Nanobody design against a DUF3892 domain-containing protein

The site on this DUF3892 domain-containing protein from Ignavibacteriota poses a mixed chemical problem. Strands bearing aromatic side chains and threonines lie beside a helix rich in acidic residues. A binder has to cover the rings while finding partners for the polar and charged groups it takes out of water. All structures and outcomes described here come from model predictions, and none from experiment.

Target sequence: MFKVENNLQAGFKMSKWADFLISAIRYENELFKNSIAYLKVHPDLGTEIGAGYTWTKEEVINAMYDGKTFYTIIKEKTGEWKKGSIVALITRNGKSIITDSNSTDFDYFVNLREL

Starting nanobody (VHH) sequence: DVQLQESGGGSVQAGGSLTLSCTASGLIYSEYVMGWYRQAPGKERELIATIRDESFIIYKDSVQGRFIITRDNTGDNTKSTVTLQMNRLKPEDTAVYYCNTRHAYEPEETWGQGTRVTVSS

Residues are numbered sequentially along each chain, without an antibody numbering scheme. Each design is made from, and compared with, the parent sequence, meaning the best one found up to that point.

Design 1. R102G removes a CDR3 side chain that forms a salt bridge with target Glu59, hydrogen-bonds to the backbone of Thr54 and rests against Thr56. The design scores far below the parent sequence, and no reliable binding pose emerges. Glycine can replace none of these side-chain interactions, which probably tie the target's strand and helix to the same loop.

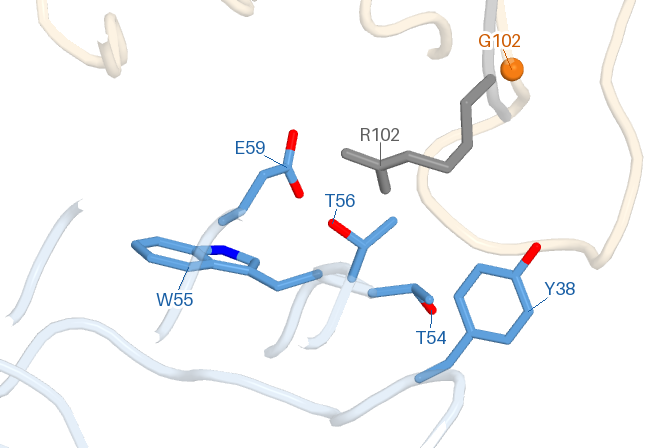
R102G, overlaid on the parent pose, with the old side chain in gray, the new residue in orange and target Tyr38, Thr54, Trp55, Thr56 and Glu59 in blue. Throughout, dashed lines are the polar contacts of just the one model drawn; the text counts only contacts that most of the models share.

Design 2. E109K reverses the charge of a CDR3 residue that only grazes target Tyr38. The predicted effect is strongly negative, leaving the complex without a dependable pose. So light a contact does not explain the size of the loss.

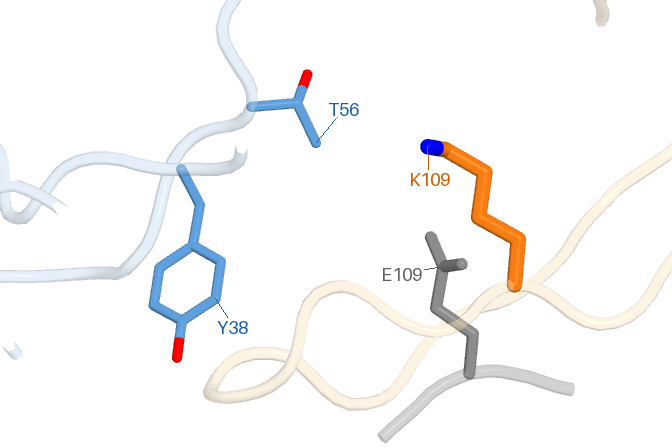
E109K beside target Tyr38 and Thr56.

Design 3. R102I puts a branched hydrocarbon in place of the arginine that engages target Thr54, Thr56 and Glu59. It ranks far lower, and the model cannot place the binder with confidence. Isoleucine offers packing surface but no charge or side-chain hydrogen-bond donor, so bulk alone appears insufficient.

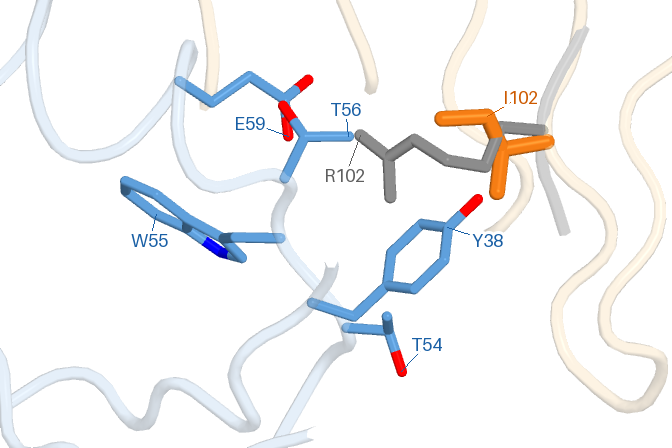
R102I, overlaid on the parent pose, with target Tyr38, Thr54, Trp55, Thr56 and Glu59.

Design 4. F56Y adds a hydroxyl to the CDR2 ring that lies against target Trp55. By the score it is far inferior, with an uncertain pose. One possible reason is that the tip of the ring sits in nonpolar surroundings, where a hydroxyl would shed water without gaining a partner.

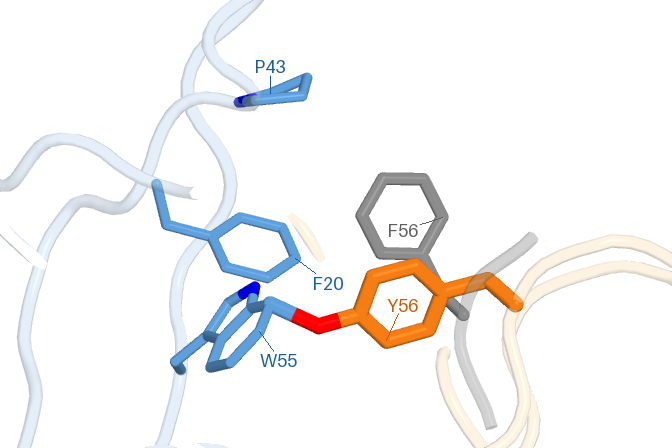
F56Y near target Phe20, Pro43 and Trp55.

Design 5. H103T replaces a CDR3 histidine that has no persistent contact with the target. This design scores far above the parent sequence and takes its place. Thr103 makes no lasting contact either, but binder Pro107 now packs against target Thr54, while binder Ala104 loses its packing on Tyr53. The benefit is probably indirect, with the smaller, beta-branched residue favoring a loop shape that fits the target's strand.

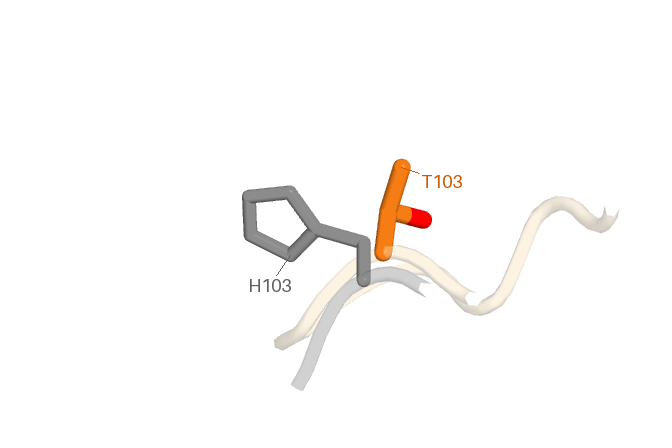
H103T, with no target residue near enough to be drawn.

Design 6. R52Y exchanges the CDR2 arginine lying against target Tyr53 for an aromatic residue. It ranks much lower and yields no trustworthy pose. Arginine can lay its flat, charged end on a ring and may also complement the nearby acidic helix, a combination that neutral, stiffer tyrosine lacks.

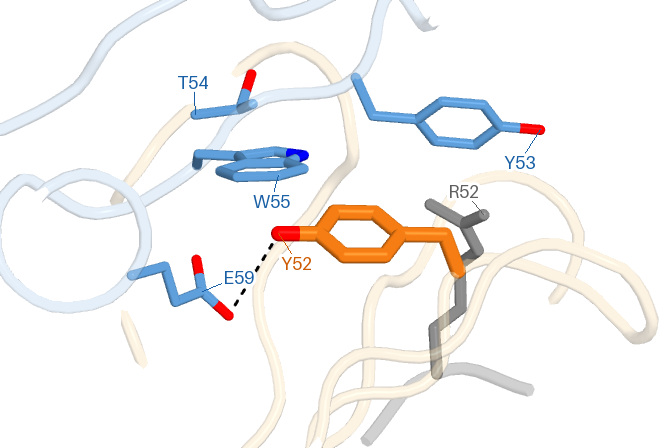
R52Y among target Tyr53, Thr54, Trp55 and Glu59.

Design 7. E106Y replaces the CDR3 glutamate that forms a salt bridge with target Arg26. The predicted effect is large and negative, and the binder's placement becomes uncertain. Loss of the charge pair is the likely cause, although fitting a bulky ring into the loop may also cost something.

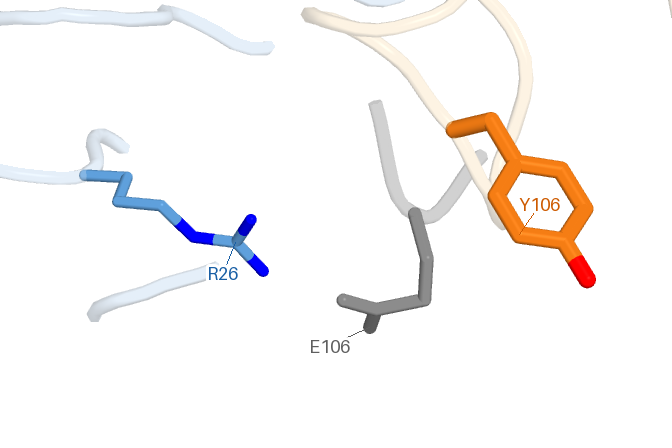
E106Y, overlaid on the parent pose, with target Arg26.

Design 8. R102K keeps the positive charge of an arginine that, in the current parent sequence, packs on target Tyr38 as well as engaging Thr54, Thr56 and Glu59. The design scores far below its parent, with no convincing pose. Charge alone therefore seems inadequate. Arginine's broad guanidinium group can donate hydrogen bonds to the strand backbone and the helix carboxylate at once, which is harder for lysine's single amino group.

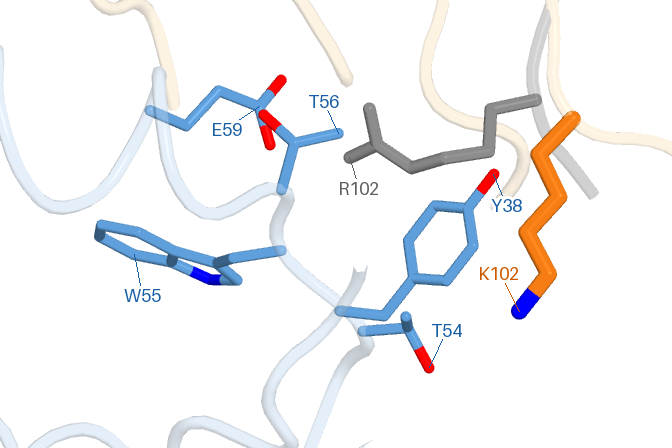
R102K, overlaid on the parent pose, with target Tyr38, Thr54, Trp55, Thr56 and Glu59.

Design 9. E31L places a hydrophobic side chain in CDR1, where the glutamate brushes target Tyr53. The result is much inferior by the score, and no pose is well supported. A nonpolar residue beside a ring might seem a natural match, but the prediction does not favor it, and the faint original contact gives little clue why.

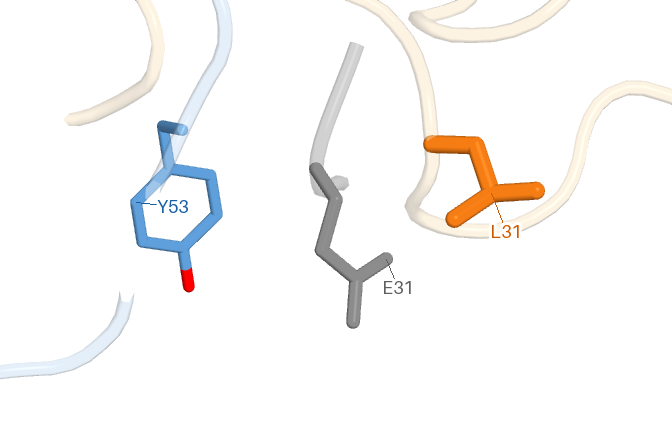
E31L, overlaid on the parent pose, with target Tyr53.

Design 10. E31R gives the same position at the edge of target Tyr53 a long, positive side chain. It ranks far lower and also lacks a reliable pose. Leucine and arginine both remove the carboxylate, so the acid may matter to the binder's own loops or charge balance, though the contacts do not establish this.

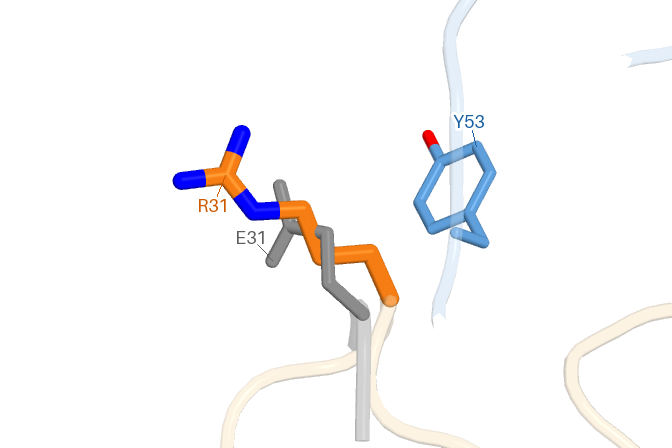
E31R, overlaid on the parent pose, with target Tyr53.

Design 11. A104N adds an amide to a CDR3 residue whose backbone hydrogen-bonds to target Thr54. The predicted effect is strongly negative. Asn104 keeps that bond, adds side-chain hydrogen bonds to the backbone of target Gly52 and Thr54, and packs on Tyr53. Elsewhere, however, binder Phe56 loses contact with target Glu59, binder Asp61 loses its backbone hydrogen bond to Asn62, and binder Arg102 leaves Tyr38. The larger side chain may gain its local bonds by shifting the rest of the nanobody out of position.

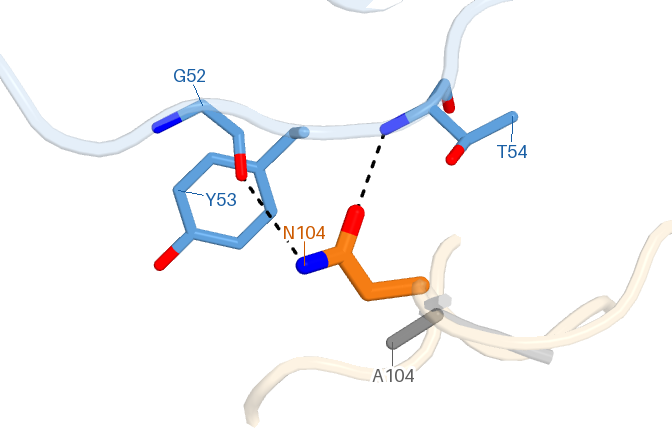
A104N with target Gly52, Tyr53 and Thr54.

Design 12. F56W enlarges the CDR2 ring, which in the parent sequence packs on target Trp55 and Glu59. The design is superior by the score and becomes the new parent, retaining H103T. Trp56 touches the same residues, and binder Ala104 regains its packing on target Tyr53. The broader indole probably covers this patch more fully. Its tolerance also suggests that tyrosine's problem was the placement of its hydroxyl more than its size.

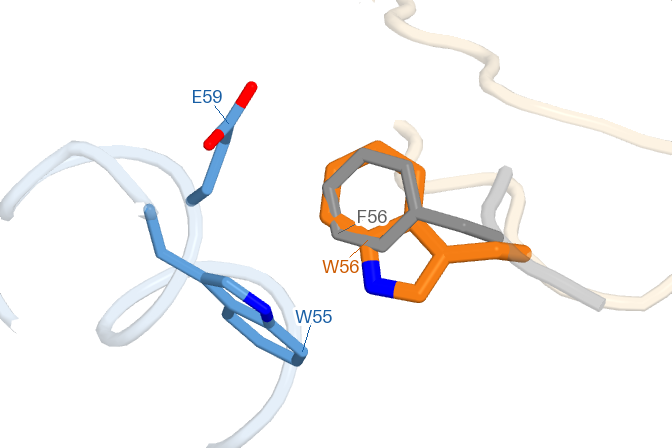
F56W against target Trp55 and Glu59.

Design 13. W56P swaps the indole resting on target Trp55 and Glu59 for a small ring that constrains the backbone. It scores far below the parent sequence. Pro56 has no lasting target contact, and its neighbors rearrange. Binder Arg52 leaves target Tyr53 to pack on Trp55 and form a salt bridge with Glu59, binder Ile58 moves from Trp55 to Asn62, and binder Glu31 loses Tyr53. The new contacts apparently cannot make up for the missing aromatic cover, and proline may also distort CDR2.

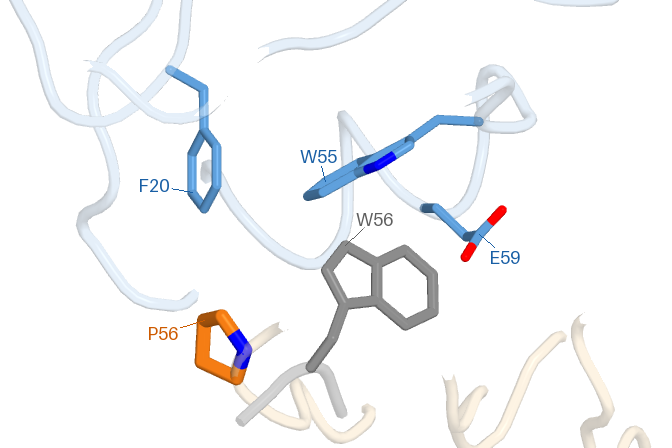
W56P near target Phe20, Trp55 and Glu59.

Design 14. T50G removes a CDR2 side chain that both hydrogen-bonds to and packs against target Glu59. The design ranks much lower, and its pose is unresolved. The likely cost is a partly enclosed carboxylate deprived of a hydroxyl partner, perhaps compounded by a looser binder backbone.

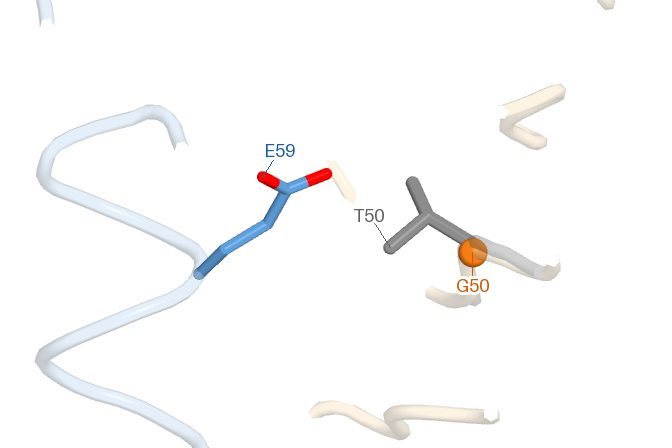
T50G, overlaid on the parent pose, with target Glu59.

Design 15. R102T substitutes a short polar residue for the arginine contacting target Tyr38, Thr54, Thr56 and Glu59. It is far inferior by the score, without a credible pose. Threonine can donate a hydrogen bond but has neither arginine's reach nor its charge. Together with glycine, isoleucine and lysine, it points to a need for the guanidinium group itself.

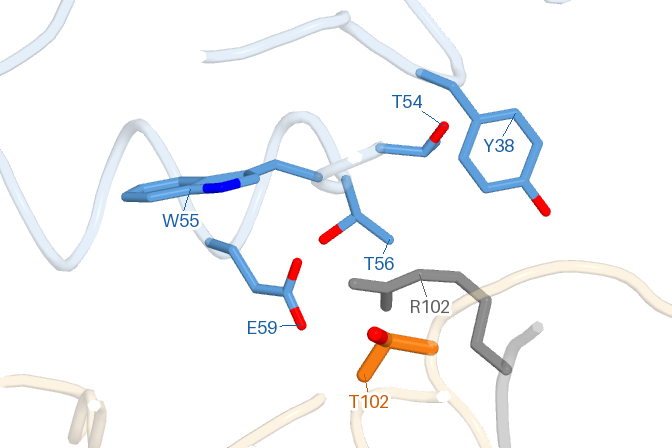
R102T, overlaid on the parent pose, with target Tyr38, Thr54, Trp55, Thr56 and Glu59.

Design 16. I58R introduces a positive charge in CDR2, where isoleucine packs on target Trp55 and Glu59. The predicted effect is large and negative, and the model settles on no dependable pose. Despite the nearby acid, this position seems to call for compact nonpolar packing, perhaps because Glu59 already has polar partners in binder Thr50 and Arg102.

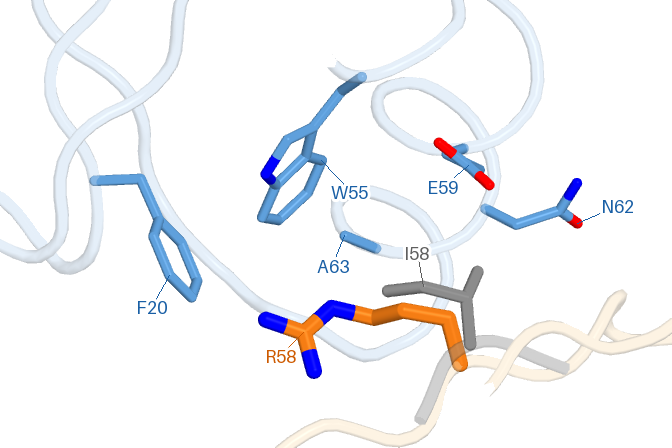
I58R among target Phe20, Trp55, Glu59, Asn62 and Ala63.

The best sequence overall is design 12, which carries F56W/H103T. It ranks far higher than the starting nanobody, and its interface is predicted with confidence.

Final sequence: DVQLQESGGGSVQAGGSLTLSCTASGLIYSEYVMGWYRQAPGKERELIATIRDESWIIYKDSVQGRFIITRDNTGDNTKSTVTLQMNRLKPEDTAVYYCNTRTAYEPEETWGQGTRVTVSS

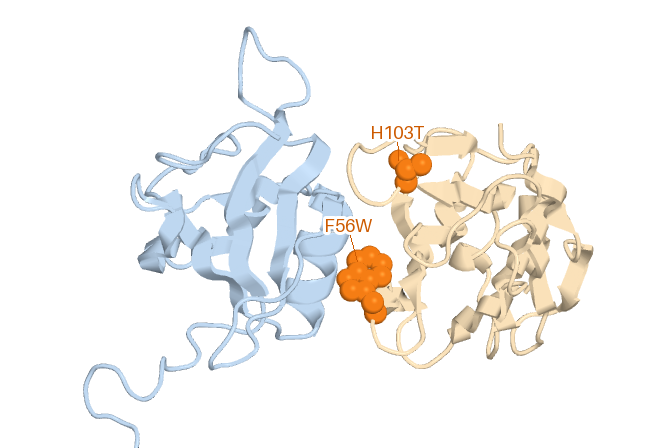
The whole final complex, with the target in pale blue, the binder in pale orange and the side chains that differ from the start as orange spheres.

The predictions favor a binder that spans the target's Tyr53 to Thr56 strand and the helix around Glu59. The polar center needs arginine at binder position 102, linking the Thr54 backbone to Glu59, and a hydroxyl from Thr50 to the same carboxylate. Target Trp55 is best covered by tryptophan at binder position 56, with nonpolar Ile58 alongside, while target Tyr53 is met by binder Arg52 and Tyr105. In CDR3, the preference is for a small Ala104 whose backbone pairs with target Thr54, for Glu106 opposite target Arg26, and for threonine over histidine at position 103, probably for loop shape. Binder Leu47 and Asp61 add framework contacts with the helix but remain untested.

The predictions also favor keeping binder Glu31 and Glu109, which in the final model pack on target Tyr53 and hydrogen-bond to Tyr38, respectively. They argue against replacing Arg102, even with lysine, against tyrosine at binder positions 52, 56 or 106, against proline at 56 or arginine at 58, and against gaining hydrogen bonds at position 104 at the expense of the wider interface.